A minibinder against a DUF5666 domain-containing protein from Burkholderiales

Target sequence: MKRLLTTTLAAAALCGGLAWAHGDEKARHGGLVQMAGEVKFELVTKGDTVELYLDDHGQTMPTSKLSGKLTVLSGSSKSEAKLEPATGDKLVAKGVKLSKGDKVIALVTTEDKKTSSARFVIK

Starting binder sequence: SPEAESLMKLAEKLMEEIGRRAGGEEAAKLRKIRAAYEKMKREDPNNPKAAEKILIELQLLAD

Structure prediction before any mutation:
């Protein structure tokens, strides 16, 4: 009985680890994905507009009470853009042109002043 | 300041992560950022913008 339970726990741990690891990285909006702790950041570029989606435990985070900022490093040039809530499900920065190789740091601050951050390299 | 505390926790975690893998020039840059962070903690610990600046520099280093 104890050895069967131990074997079952070991098999469950292997299955759980494999399943848990590969489920967190999928893009939902065709963008770049990075994990910030348990929050999935997805960065989508549409022309000179950048959109950021946040998923917490597989659910889209409401964005109406969030604030955020992008910091963009392009070569040696650094710039910042404010992320504004849009449509309740994303943050948007306008007037941001991203090029291949740019580093983008997204910071998002919640109403209770907790911050999450993720780093992207533009492809 | 809860925002500053949150940013400082992220910065400390990222410094630890970079420190485990950094060598050469990256390790030297990390030591500079860590010194700036310790100065900020002593002199301006409740300033979210100061903590944010440290976190951004760490994210840019993390490559």

All structures and binding changes described here are computed predictions, not experimental observations.

The first round changes binder Glu57 and Asp63 to Asn. Against the target, the variant is predicted to perform about on par with the starting design, which remains the parent sequence. Salt bridges to target Lys78 and Lys103 disappear, as does a backbone hydrogen bond to target Arg119, suggesting that these contacts contribute little net stability.

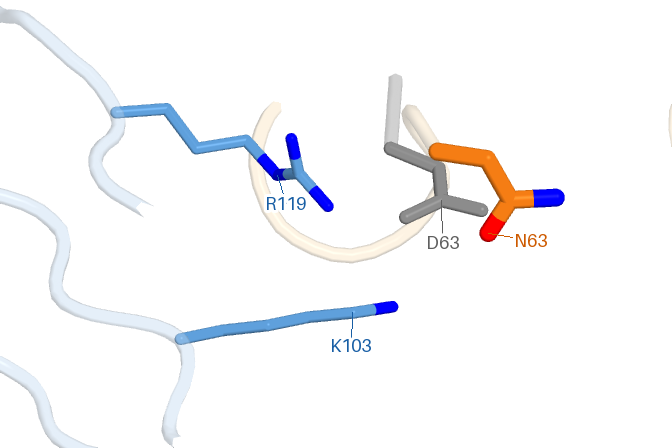
Binder Asp63 to Asn is shown with target Lys103 and Arg119, the old side chain gray, the new one orange and target residues blue. Throughout, dashed lines are the polar contacts of just the one model drawn; the text follows the consensus of the predictions, so the two can differ.

The second round changes Glu3 to Leu and Pro48 to Ala. All told, the variant is expected to bind more strongly, and it becomes the parent sequence. Position 3 still only grazes target Thr109, Lys113 and Thr115, and position 48 makes no lasting contact either way. However, binder Ser6 gains packing and a hydrogen bond with target Thr115, while target Leu107 exchanges binder Ile56 for Leu7 as a partner. The first helix may sit better, though neither substitution can be credited alone.

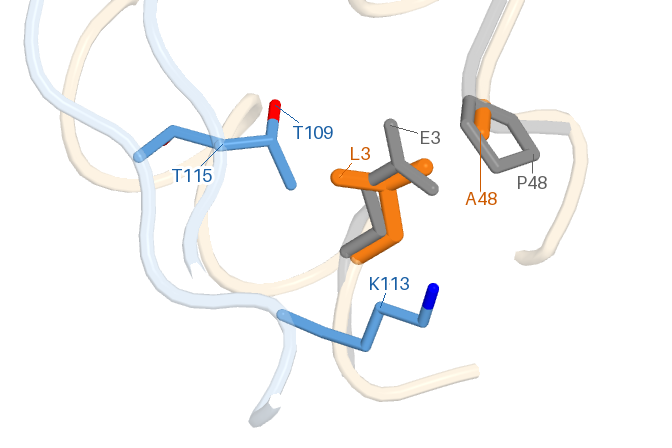
Binder Glu3 to Leu and Pro48 to Ala are shown with target Thr109, Lys113 and Thr115.

For Glu52 to Asp, the predicted outcome is a large loss of affinity. On the binder's third helix, Glu52 forms a salt bridge with target Lys69 and rests against target Leu107; with Asp, no reliable bound arrangement emerges. Asp keeps the charge but is one methylene shorter, so reach probably matters here.

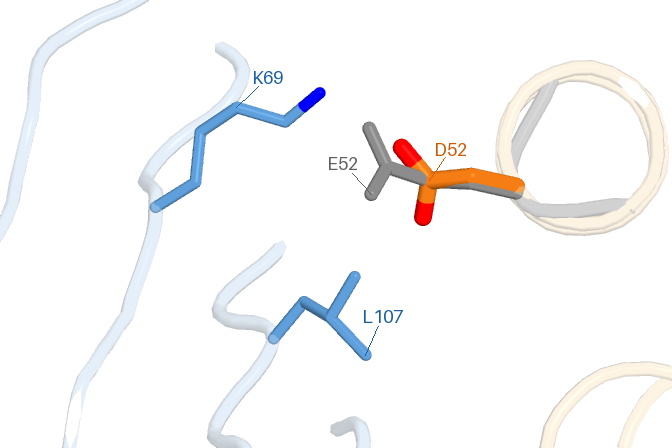
Binder Glu52 to Asp is overlaid on the earlier pose beside target Lys69 and Leu107.

Gln59 to Glu in the binder, compared with the parent sequence, produces much looser predicted binding. Gln59 lies against target Ile105 and hydrogen-bonds to Ser117. With Glu, the binder docks differently, and this side chain meets target Leu73 and Lys103 and forms a salt bridge with Arg119. The original fit may depend on a neutral amide, which can donate hydrogen bonds as a carboxylate cannot.

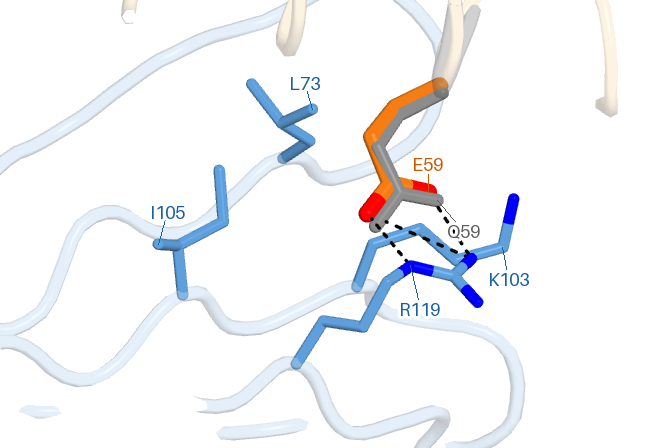
Binder Gln59 to Glu is shown in the new pose, old binder superimposed, with target Leu73, Lys103, Ile105 and Arg119.

The next round combines Lys49 to Glu with Glu57 to Met. Against the target, this variant is predicted to perform far worse, with no dependable docking. Neither third-helix position holds a steady target contact in the parent sequence, so the contacts do not explain the loss.

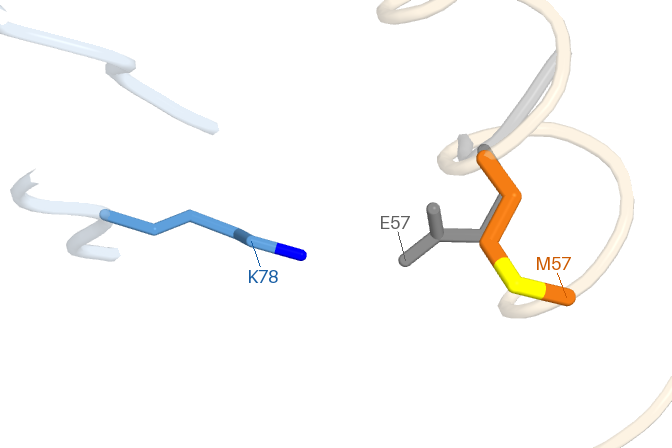
Binder Glu57 to Met is overlaid on the earlier pose near target Lys78.

All told, a variant with Glu52 to Trp and Ala62 to Tyr is expected to bind far more weakly. In the parent sequence, Glu52 pairs with target Lys69 and the Ala62 backbone hydrogen-bonds to target Arg119. The variant cannot be placed with confidence, perhaps because of lost charge, added bulk or both.

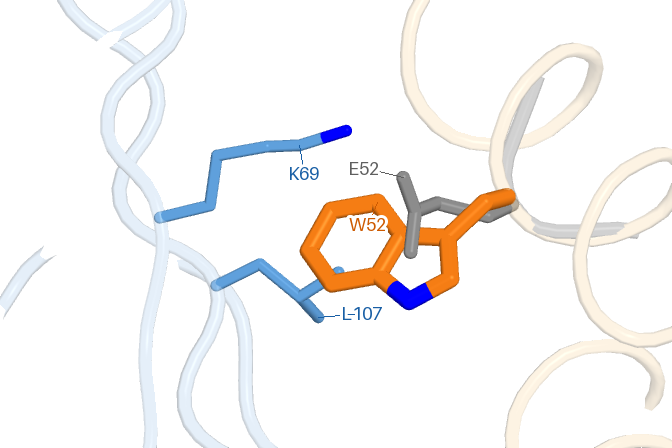
Binder Glu52 to Trp is overlaid on the earlier pose beside target Lys69 and Leu107.

For Lys32 to Glu, the predicted outcome is a loss of affinity. Neither side chain at this second-helix position steadily touches the target. Charge reversal might alter the binder's stability or long-range electrostatics, but the contacts offer no explanation.

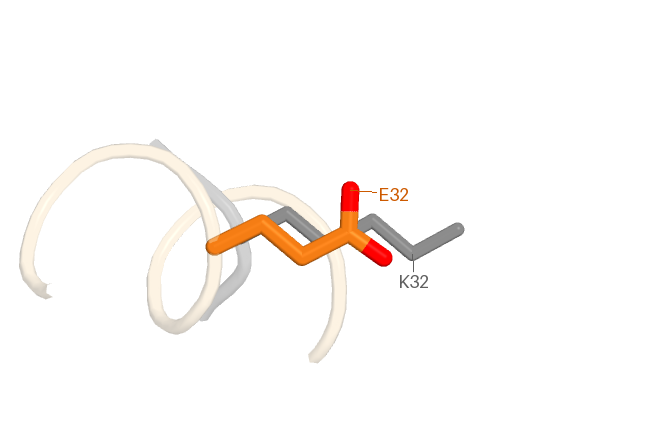
Binder Lys32 to Glu is shown with no target residue near enough to draw.

Glu52 to Tyr with Leu55 to Phe produces much looser modelled binding than the parent sequence. Tyr52 lies against target Lys69 and Leu107 and hydrogen-bonds to Thr71, but forms no salt bridge. Phe55 presses on target Ser117, which Leu only brushed. Meanwhile, binder Gln59 loses its hydrogen bond to that serine, and binder Leu10 and Leu60 lose packing against target Ser116 and Ile105, respectively. The rings seem to make contacts at their neighbors' expense.

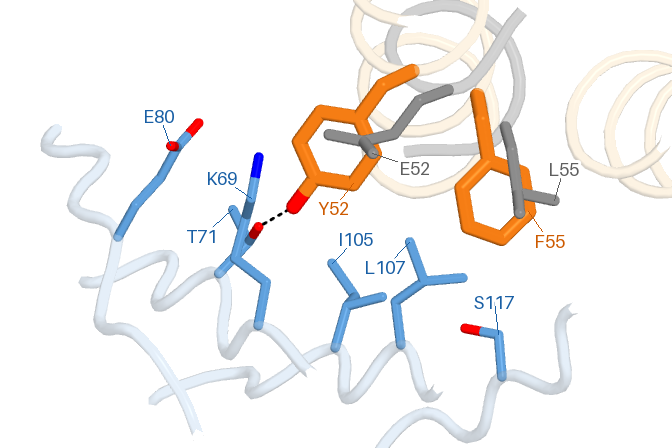
Binder Glu52 to Tyr and Leu55 to Phe are shown with target Lys69, Thr71, Leu107 and Ser117.

Against the target, the variant with Ile56 to Leu and Glu57 to Gln is predicted to perform far worse. Ile56 sits on target Thr71 and Ile105, whereas Leu56 meets target Leu73 and Lys78 in a different binding arrangement. Binder position 57 has no steady contact before or after. Side-chain branching at 56 may therefore help position the helix, although this round does not isolate it.

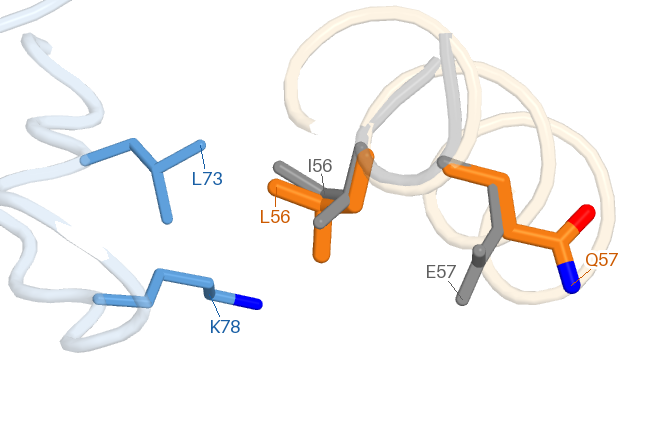
Binder Ile56 to Leu and Glu57 to Gln are shown in the new pose, old binder superimposed, with target Leu73 and Lys78.

Next come Glu52 to Lys and Leu55 to Asp. Overall, the variant is computed to bind far more weakly, and no convincing complex forms. In the old arrangement, Lys52 would face a like charge in target Lys69, and Asp55 would bring a carboxylate near the target's nonpolar Leu107. Either could be costly.

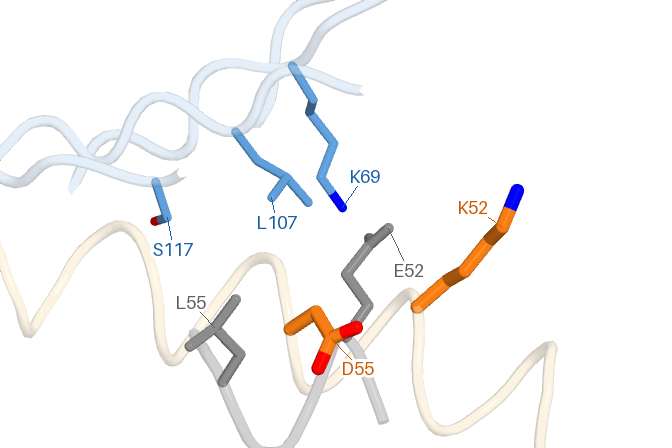
Binder Glu52 to Lys and Leu55 to Asp are overlaid on the earlier pose with target Lys69, Leu107 and Ser117.

For Glu52 to Asp with Leu55 to Pro, the predicted outcome is a large loss of affinity. The binder's placement becomes uncertain, as it does when this partner of target Lys69 is shortened alone at position 52. Proline may also distort the third helix, but its share cannot be separated.

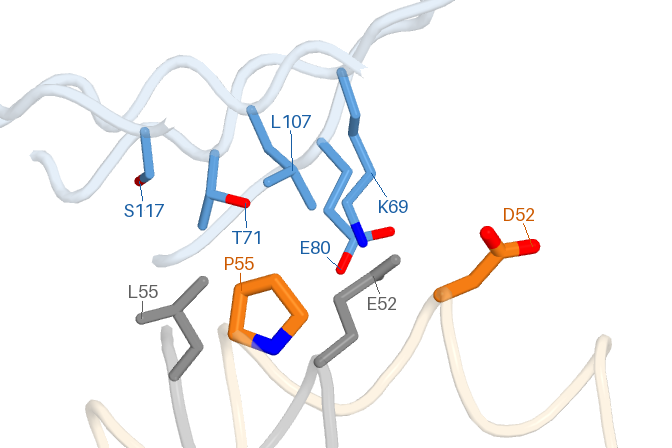
Binder Glu52 to Asp and Leu55 to Pro are overlaid on the earlier pose with target Lys69, Thr71, Leu107 and Ser117.

Leu10 to Ala with Glu57 to Phe, compared with the parent sequence, produces looser predicted binding. Ala10 keeps contact with target Thr115 but loses Ser116, and Phe57 finds no steady partner. Binder Ser6 stops packing against target Thr115, and binder Glu52 approaches the like-charged target Glu80. New contacts from binder Ser6 to the target's Lys113 backbone and from binder Gln59 to target Ala118 apparently fail to compensate.

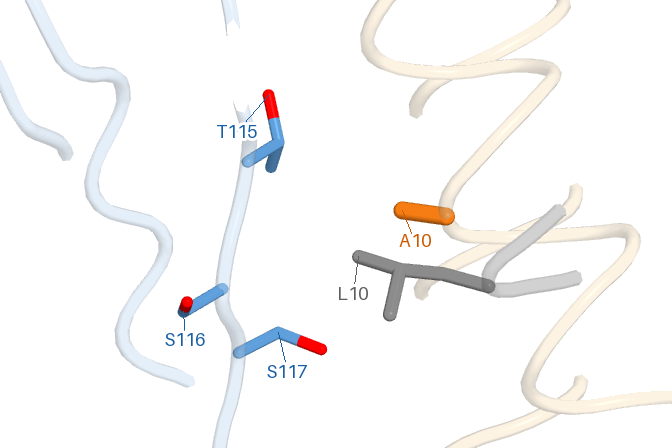
Binder Leu10 to Ala is shown with target Thr115, Ser116 and Ser117.

Against the target, the variant with Glu52 to Met and Gln59 to Tyr is expected to perform far worse. It has no well-defined bound position. Met cannot form the salt bridge to target Lys69, and a bulky ring replaces the amide that bonded to target Ser117; either may be responsible.

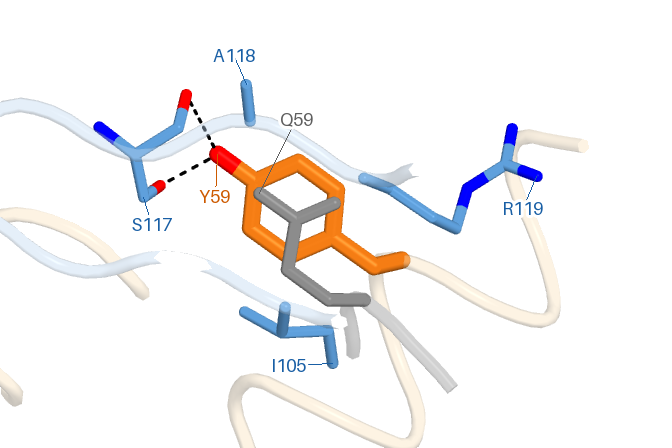
Binder Gln59 to Tyr is shown with target Ile105, Ser117, Ala118 and Arg119.

All told, the variant with Leu55 to Met and Leu60 to Ile is predicted to bind more strongly, and it becomes the parent sequence. Met55 settles against target Leu107 and Ser117, which Leu only skimmed, plausibly because its flexible, unbranched chain reaches farther. Ile60 keeps target Leu73 but gives up Ile105. Target Arg119 gains packing and a hydrogen bond from binder Gln59 while losing its bond to the binder's Ala62 backbone. The two substitutions' contributions remain unresolved.

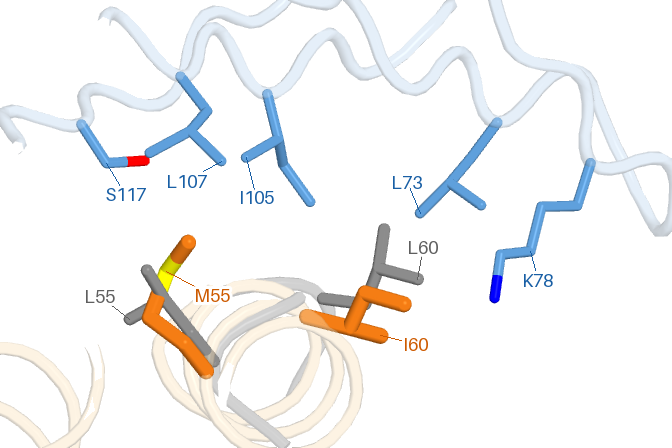
Binder Leu55 to Met and Leu60 to Ile are shown with target Leu73, Ile105, Leu107 and Ser117.

For Asp63 to Gln, the predicted outcome is a gain of affinity, and the substitution joins the parent sequence. The binder's terminal residue loses its salt bridge to target Lys103 but still lies against that lysine, and now also against target Arg119. The shorter Asn tried earlier only grazed Arg119, suggesting that reach matters more here than charge.

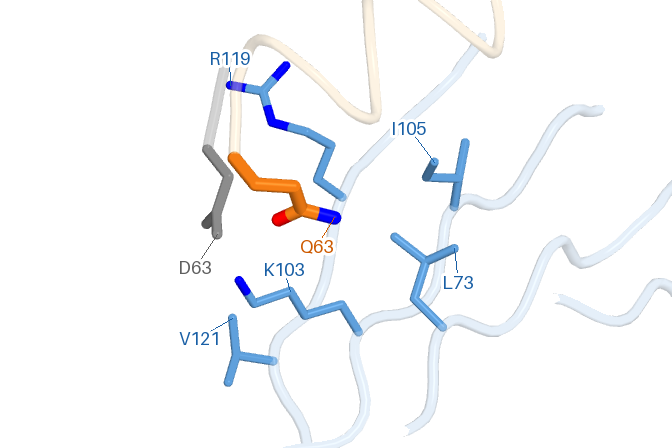
Binder Asp63 to Gln is shown with target Lys103, Ile105, Arg119 and Val121.

Leu10 to Ile with Leu14 to Ala, both in the binder's first helix, produces much looser computed binding than the parent sequence. Ile10 retains contact with target Thr115, while Ala14 loses a faint touch on target Arg119. Farther away, binder Pro2 and Met55 lose packing against target Lys113 and Ser117, respectively. One or both leucines may help hold the binding helices in place.

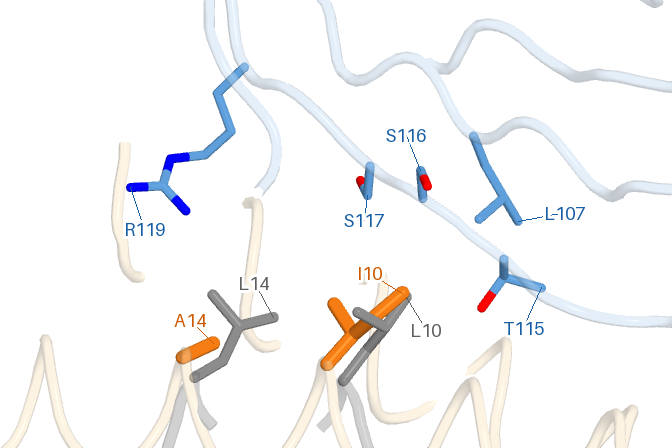
Binder Leu10 to Ile and Leu14 to Ala are shown with target Thr115, Ser117 and Arg119.

Against the target, the variant with Ile60 to Gly and Ala62 to Val is predicted to perform far worse, and it docks unreliably. Gly removes the side chain resting on target Leu73, and Val adds bulk where Ala meets target Arg119. Both also favor helices less than the residues they replace, which may contribute.

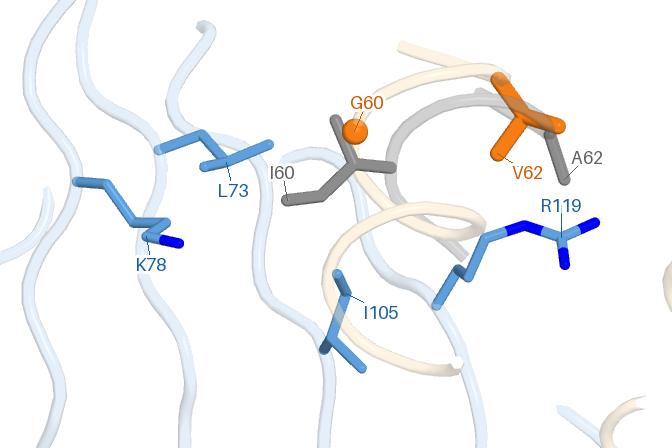
Binder Ile60 to Gly and Ala62 to Val are overlaid on the earlier pose with target Leu73, Ile105 and Arg119.

The best design carries Glu3 to Leu, Pro48 to Ala, Leu55 to Met, Leu60 to Ile and Asp63 to Gln. It is predicted to bind far better than the starting design, with a confidently modelled interface.

Final binder sequence: SPLAESLMKLAEKLMEEIGRRAGGEEAAKLRKIRAAYEKMKREDPNNAKAAEKIMIELQILAQ

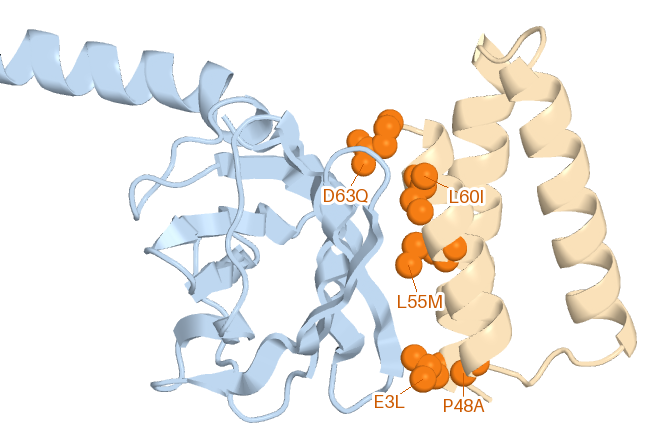
The final complex shows the target in pale blue and the binder in pale orange, with substituted side chains as orange spheres.

The predictions favor a binder that lays its first and third helices across the target's strands. The clearest preferences are Glu52, long enough to pair with target Lys69, and Gln59, a neutral amide bonding to target Ser117 and Arg119. Around them, the favored design places nonpolar Met55, Ile56 and Ile60 on target Leu107, Thr71 and Leu73, respectively, with small Ala62 and longer Gln63 against target Arg119. On the first helix, Ser6 hydrogen-bonds to target Thr115, binder Leu7 and Leu10 pack around that threonine, binder Pro2 and Leu3 meet target Lys113, and binder Glu17 pairs with target Arg119.

The predictions argue against shortening binder Glu52 or making positions 32 and 59 acidic. Less directly, paired substitutions caution against removing the charge at 52, crowding the third helix with aromatic rings, inserting Pro or Gly there, or trimming the leucines at 10 and 14. Salt bridges to target Lys78 and Lys103 appear dispensable, so fit seems to count for more than matching every positive charge.